# Nanobody mutations against UPF0225 protein Asuc_0343

The target was UPF0225 protein Asuc_0343 from *Actinobacillus succinogenes*, or possibly one domain of it. Its site brought together helices, strands and loops, with aromatic, aliphatic and charged side chains.

Target sequence: MTALCPCQSGLDYADCCEPFHSFKTCPQTAEQLMRSRYCAYVLKNIDYVIQTTVPGQQAQLDKTLLQDWANDTSWTGLQIVRHQPAVSKIHSKVEFNAFFKVNDEKQTHNENSLFVKIDGRWYFVDSTVELPNQKHPCLCGSGKKFKHCCGAYL

Starting nanobody (VHH): EVQLVESGGGLVQPGRSLTLSCAASGFTYRVPLMGWYRQAPGKQRELVAAIEGEEITYADSVKGRFTISRDNAKNSIYLQMNSLRPEDTALYYCARKVLLEVGSHFVWGQGTQVTVSS

Backbone model:
Amino acid sequence: MTALCPCQSGLDYADCCEPFHSFKTCPQTAEQLMRSRYCAYVLKNIDYVIQTTVPGQQAQLDKTLLQDWANDTSWTGLQIVRHQPAVSKIHSKVEFNAFFKVNDEKQTHNENSLFVKIDGRWYFVDSTVELPNQKHPCLCGSGKKFKHCCGAYL
Amino acid sequence: EVQLVESGGGLVQPGRSLTLSCAASGFTYRVPLMGWYRQAPGKQRELVAAIEGEEITYADSVKGRFTISRDNAKNSIYLQMNSLRPEDTALYYCARKVLLEVGSHFVWGQGTQVTVSS
């Protein structure tokens, strides 16, 4: 039984995002991570969304809100616009369009998301929640000031 | 957890006034829009008044009678309702639009009933 992956890769889910969602493997690129997070939203898997956000931000995320949002949103597609795999040694950016419907009207969300590599794993940097002050330690745990680390690429 | 709590509803006679309040808590997300919506029995929920940035919008049916305001220190918004009419009878909801990774989402309060009748 094979079903196409919701992430729009053209692969079956079992060969695309399922190994990431089951934590058998981890995404090797920020693009793979971004696709797997979109897929997780489509499948209402908010645990995966939270676990793949920078650890220092996870306590700020509201699981109930995210679950309600995922339940209420009709996602209709994903298009990768641009992938910058190395804006720094540990940072990558992925620009995408996510398509969805609100009251049967098609909507498009464009975003150029920042991802950071921490201990060999890619994480999403969530700029919709509170960010550190510019001179404070970066949210990724690098020990650098935020303005000279993740903050430089937001 | 995010929460919106309305208060101030009740039963009033036509021509009288009410003030609705909505206190927000638990919001760690950015909120570009906040406002009041209402739903009468058998009807769809409709916008009453909203603040988006510095812009304020009112439904035509309430212009000149209702005033929305906010108090950022108390993380609250208010709806002053003057010259109330029977057709203003509805369940009034506080709402906030939060920005999220792949879009935005409305968070709603439980609603407070306003009934305008003789």
């Amino acid at each position: 039984m094979t079903a196409l992956c919701p992430c729009q890769s053209g692969l079956d889910y079992a060969d695309c995002c399922e190994p990431f969602h089951s934590f058998k493997t981890c995404p090797q690129t920020a693009e793979q991570l971004m696709r797997s997070r979109y897929c997780a939203y489509v499948l209402k898997n908010i645990d995966y969304v939270i676990q793949t956000t920078v650890p220092g931000q996870q306590a700020q995320l509201d699981k109930t809100l995210l679950q309600d949002w995922a339940n209420d949103t009709s996602w209709t597609g994903l298009q990768i616009v641009r992938h910058q795999p190395a804006v720094s040694k540990i940072h990558s950016k992925v620009e995408f369009n996510a398509f969805f419907k609100v009251n049967d009207e098609k909507q498009t969300h464009n975003e150029n998301s920042l991802f950071v590599k921490i201990d060999g794993r890619w994480y999403f940097v969530d700029s919709t929640v509170e960010l550190p002050n510019q001179k404070h330690p970066c949210l990724c745990g690098s020990g650098k000031k935020f303005k000279h680390c993740c903050g430089a690429y937001l | 957890e995010v929460q919106l709590v309305e208060s101030g509803g009740g039963l009033v006679q036509p021509g009288r006034s009410l003030t609705l309040s909505c206190a927000a808590s638990g919001f760690t997300y950015r909120v570009p829009l906040m406002g009041w919506y209402r739903q009468a029995p058998g009807k769809q929920r409709e916008l009453v008044a909203a603040i988006e940035g510095e812009e304020i919008t009112y439904a035509d049916s309430v212009k000149g009678r209702f005033t929305i305001s906010r108090d950022n220190a108390k993380n609250s918004i208010y709806l002053q309702m003057n010259s109330l009419r029977p057709e203003d009878t509805a369940l009034y909801y506080c709402a906030r639009k939060v920005l999220l990774e792949v879009g935005s989402h409305f968070v709603w309060g439980q609603g407070t009933q306003v009934t305008v009748s003789s």

All structures and binding effects described here were computed, and none were measured. Numbering runs sequentially along each chain rather than following an antibody scheme.

## Threonine 28 to leucine, tyrosine 29 to leucine, glycine 103 to alanine

In this triple variant, predicted recognition of the target was poorer than in the starting design. Binder Thr28 and Tyr29, in CDR1, had hydrogen-bonded to the backbone of target Gln60 and Asp62, respectively, while Gly103 in CDR3 had grazed target Trp69 and His109. Leucine side chains cannot form such bonds, but the candidate could not be placed reliably, so the cause remained uncertain.

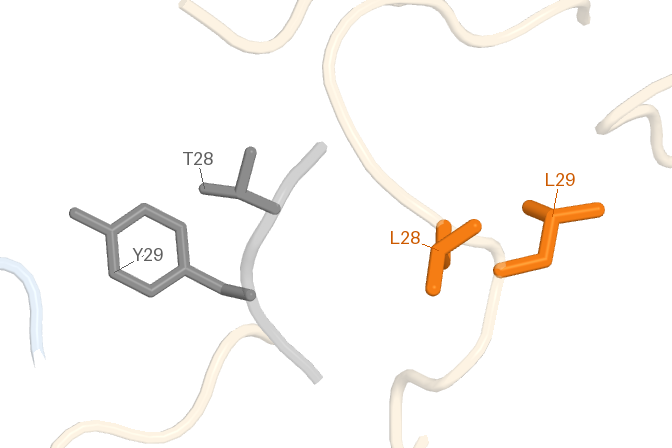
Threonine 28 and tyrosine 29 to leucine, with the old binder overlaid on the new pose, old side chains gray, new ones orange and target residues (none close enough here) blue. The close-ups each come from a single predicted structure, whose polar contacts are dashed; the text follows the consensus of the predictions, so the two can differ.

## Tyrosine 29 to leucine

When tyrosine 29 to leucine went into the binder alone, predicted affinity held. Tyrosine's hydrogen bond and its packing against target Leu65, Thr128 and Val129 gave way to a glancing contact with Thr128. New interactions, including a salt bridge from binder Arg30 to target Glu111, may have compensated. The starting design remained the running best.

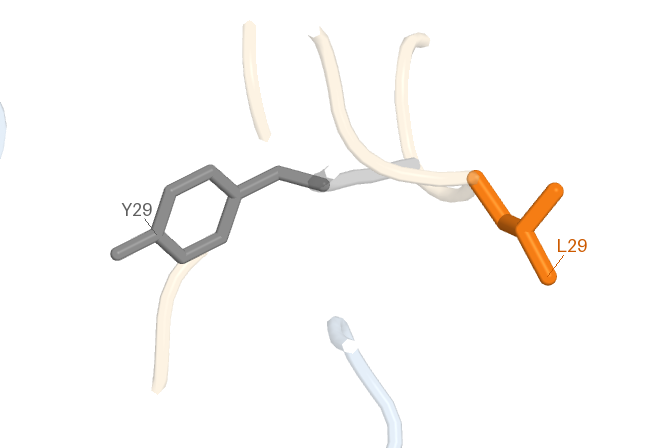
Tyrosine 29 to leucine, with the old binder overlaid on the new pose and no target residue near enough to draw.

## Methionine 34 to isoleucine, leucine 99 to asparagine, histidine 105 to tyrosine

With these mutations in place, modelled binding was far stronger than for the running best. In CDR3, His105 had rested against target Trp69 and Asp72. Tyrosine kept both contacts, reached target Leu65 and Asp68, and hydrogen-bonded to Asp72. Before and after, binder position 34 had no lasting target contact and position 99 only brushed target Thr128.

The larger, hydroxyl-tipped ring seemed the likeliest cause, though it was not tested alone. All three mutations were carried forward.

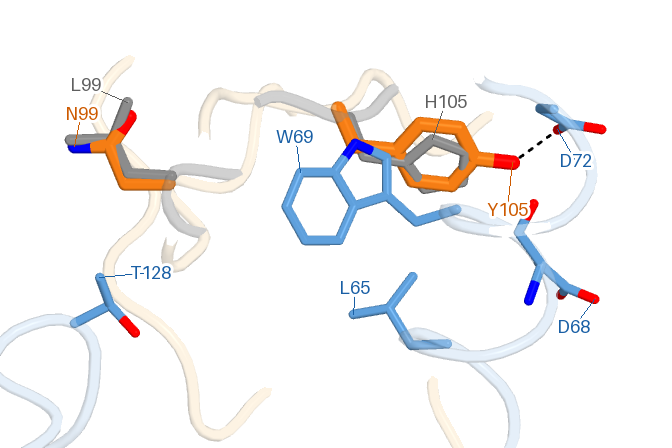
Histidine 105 to tyrosine and leucine 99 to asparagine, with target Leu65, Asp68, Trp69, Asp72 and Thr128.

## Asparagine 99 to leucine

Reverting asparagine 99 to leucine gave a candidate expected to bind about as well as the running best. Polar or hydrophobic, this side chain hardly met target Thr128, suggesting that it had contributed little to the preceding gain. The binder kept Asn99.

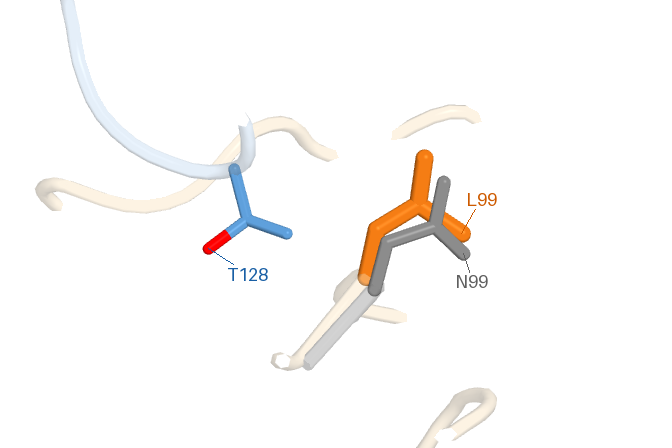
Asparagine 99 to leucine, beside target Thr128.

## Arginine 30 to histidine

With arginine 30 changed to histidine, binding was expected to stay level with the running best. This CDR1 residue lost its hydrogen bond to the backbone of target Ser127 and its packing against Thr128. Its backbone-to-backbone bond with Thr128 survived, which may explain the tolerance. The mutation was not adopted.

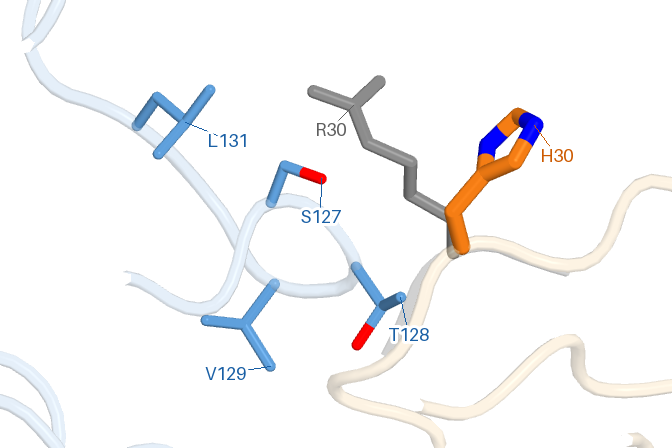
Arginine 30 to histidine, with target Ser127, Thr128, Val129 and Leu131.

## Tyrosine 29 to methionine

The sequence containing tyrosine 29 to methionine was predicted to bind more loosely. In the running best, tyrosine lay against target Leu61, Asp62, Leu65, Leu66, Thr128 and Val129 and hydrogen-bonded to the Asp62 backbone. Methionine kept only Leu65, so its flexible chain apparently replaced neither the ring nor the hydroxyl. Tyrosine stayed.

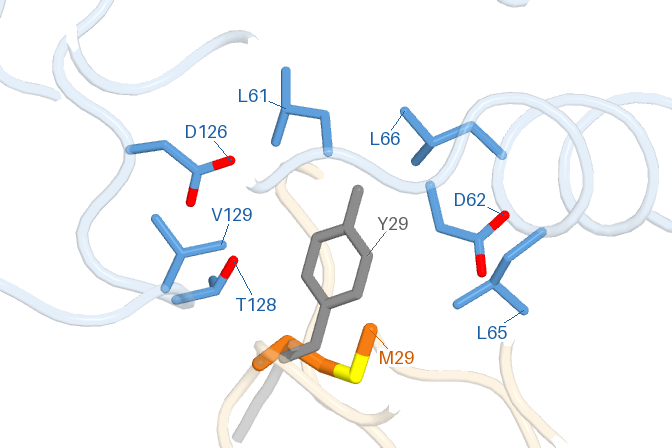
Tyrosine 29 to methionine, among target residues including Asp62, Leu65 and Thr128.

## Tyrosine 29 to phenylalanine

In the tyrosine 29 to phenylalanine variant, computed recognition was far poorer than in the running best. Without the hydroxyl, the bond to target Asp62 disappeared and the ring touched only Leu65. Neighbouring binder Thr28 and Arg30 also lost their bonds to the backbone of target Gln60 and Thr128.

The hydroxyl may have helped seat CDR1, although leucine's earlier neutral result in the starting design suggested that its importance depended on the surrounding contacts. The candidate was dropped.

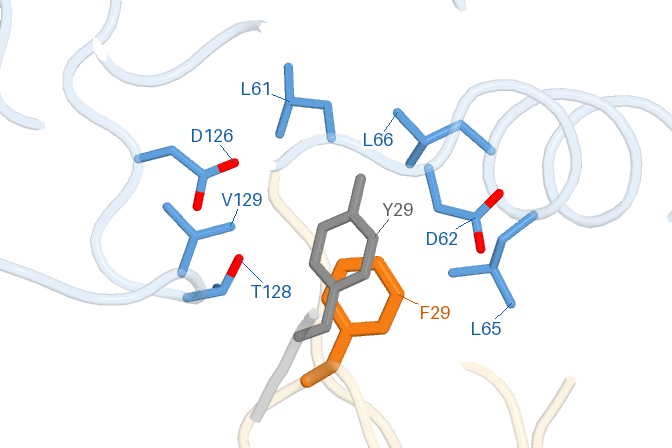
Tyrosine 29 to phenylalanine, among target residues including Asp62, Leu65 and Thr128.

## Valine 98 to tryptophan

When valine 98 to tryptophan was introduced, predicted affinity was essentially unchanged. Valine, in CDR3, had scarcely reached target Leu65, whereas tryptophan packed against it. Binder Leu100 lost contact with target Leu66, however, and the added bulk brought no evident net benefit. Valine was retained.

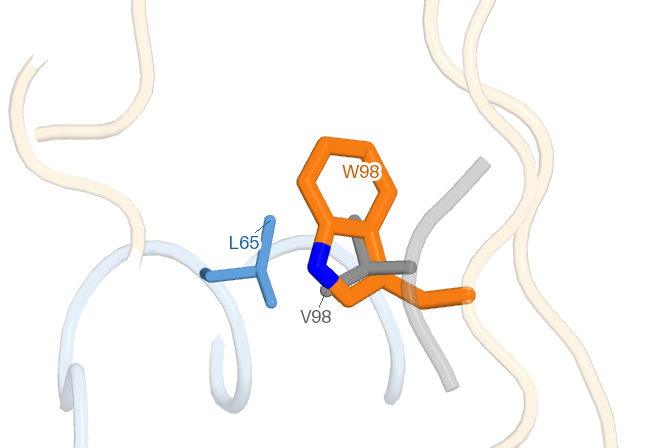
Valine 98 to tryptophan, beside target Leu65.

## Valine 102 to isoleucine

With valine 102 to isoleucine in place, modelled binding was stronger than for the running best. This CDR3 valine had sat among the target aromatics Tyr41, Trp69, Trp75 and Phe96. Isoleucine kept the first three and met His109 in place of Phe96. Its extra carbon plausibly filled this hydrophobic pocket more fully, and the candidate became the running best.

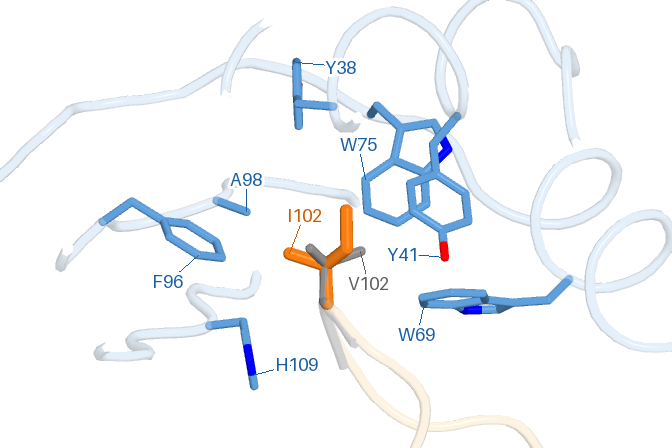
Valine 102 to isoleucine, with target residues including Tyr41, Trp69, Trp75, Phe96 and His109.

## Valine 98 to leucine

The valine 98 to leucine variant was predicted to bind more tightly than the running best. Leucine turned a marginal contact with target Leu65 into packing. Among other shifts, binder Val2 also reached Leu65, and binder Leu100 gained a backbone hydrogen bond to target His109 while leaving Leu66.

Tryptophan had made similar contacts without a gain, so contacts alone did not explain the difference. Leucine's smaller size may have fitted more comfortably. It was carried forward.

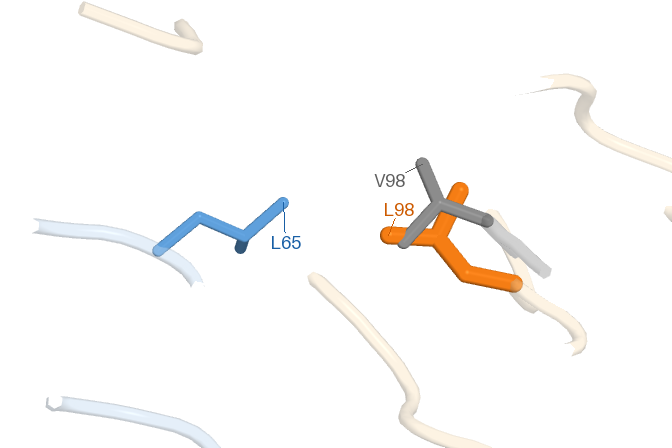
Valine 98 to leucine, beside target Leu65.

## Serine 104 to glutamate

Once serine 104 was changed to glutamate, binding was expected to match that of the running best. This CDR3 residue kept its backbone hydrogen bond to target Trp69 and added contact with target Phe100. Binder Val2 and Leu98 lost their packing against target Leu65, perhaps offsetting the addition. Serine stayed.

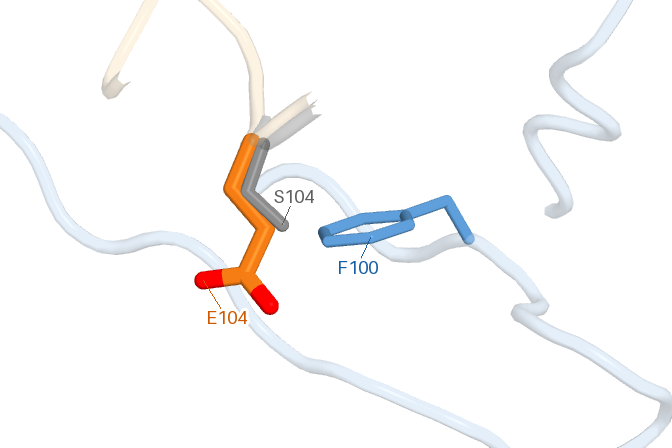
Serine 104 to glutamate, beside target Phe100.

## Threonine 28 to lysine

The sequence containing threonine 28 to lysine bound with about the same computed tightness. Threonine's hydrogen bond to the backbone of target Gln60 was replaced by lysine lying against that residue, apparently an even trade. The running best was unchanged.

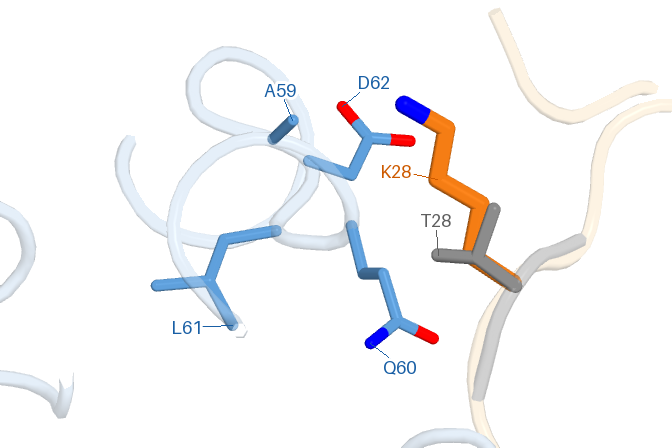
Threonine 28 to lysine, with target Ala59, Gln60, Leu61 and Asp62.

## Threonine 28 to leucine, tyrosine 29 to valine, glutamate 101 to leucine

When these mutations went in together, predicted affinity fell sharply. Glu101 in CDR3 had formed a salt bridge with target Arg37, hydrogen-bonded to Tyr41 and packed against Tyr41 and Phe124. The three hydrophobic replacements could supply neither those polar interactions nor the side-chain bonds from CDR1 to target Gln60 and Asp62. No dependable binding geometry emerged, and the loss could not be assigned to one mutation. None was kept.

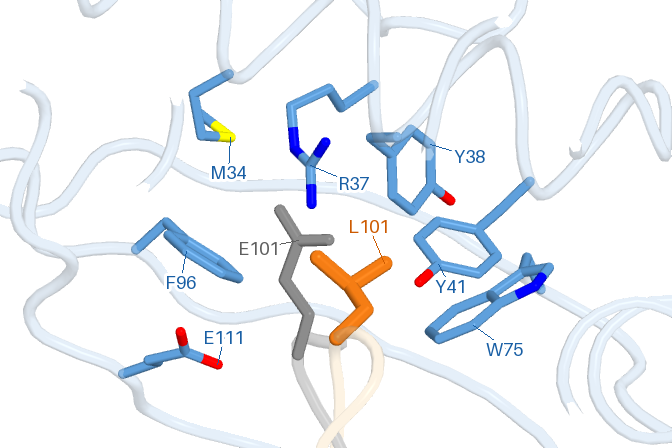
Glutamate 101 to leucine, with target residues including Arg37, Tyr38 and Tyr41.

## Proline 32 to serine, asparagine 99 to leucine, tyrosine 105 to histidine

With this trio in place, modelled binding was far weaker than for the running best. Histidine kept only target Trp69, giving up Leu65, Asp68 and Asp72, and binder Tyr29 lost its packing against target Leu65 and Thr128. Binder position 99 again just grazed Thr128, and neither residue at binder position 32 consistently met the target.

The result fitted an important role for binder Tyr105, although removing a rigid proline might also have loosened CDR1. The candidate was set aside.

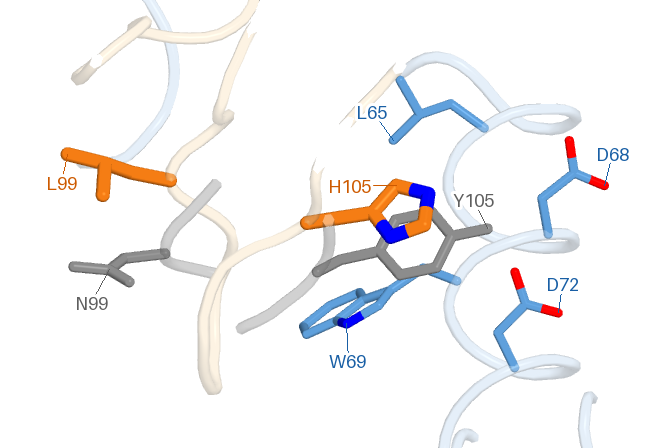
Tyrosine 105 to histidine and asparagine 99 to leucine, with target Leu65, Asp68, Trp69 and Asp72.

## The overall best design

The best design combined methionine 34 to isoleucine, valine 98 to leucine, leucine 99 to asparagine, valine 102 to isoleucine and histidine 105 to tyrosine. It was predicted to bind far better than the start, with a confidently modelled interface.

Final sequence: EVQLVESGGGLVQPGRSLTLSCAASGFTYRVPLIGWYRQAPGKQRELVAAIEGEEITYADSVKGRFTISRDNAKNSIYLQMNSLRPEDTALYYCARKLNLEIGSYFVWGQGTQVTVSS

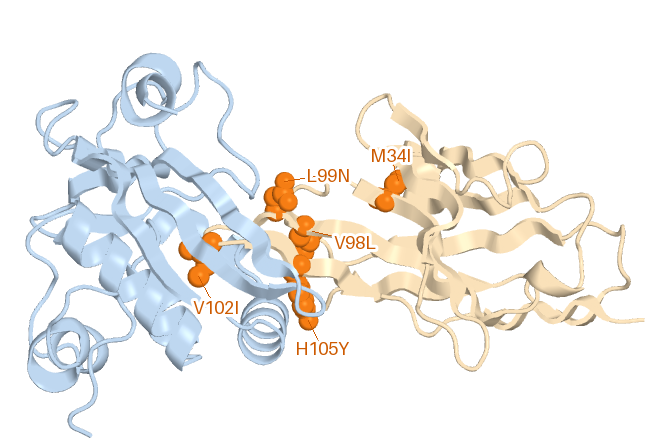
The final complex, with the target pale blue, the binder pale orange and side chains that differ from the start as orange spheres.

## What the predictions favored

In the binder's CDR3, the predictions favored medium-sized aliphatic side chains: leucine at 98 against target Leu65, and isoleucine at 102 in the target's aromatic pocket. They also supported tyrosine at 105, lying along the helix and bonding to target Asp72, and glutamate at 101, paired with target Arg37 and Tyr41, though both were varied only alongside other mutations. In CDR1, they favored tyrosine at 29, combining broad packing with a bond to the target backbone.

Binder positions 28, 30, 99 and 104 tolerated the single mutations tried, and tryptophan at 98 offered no advantage over valine. The changes to avoid were methionine or phenylalanine at 29, and combinations that stripped polar groups from 28, 29 and 101 or removed the tyrosine at 105.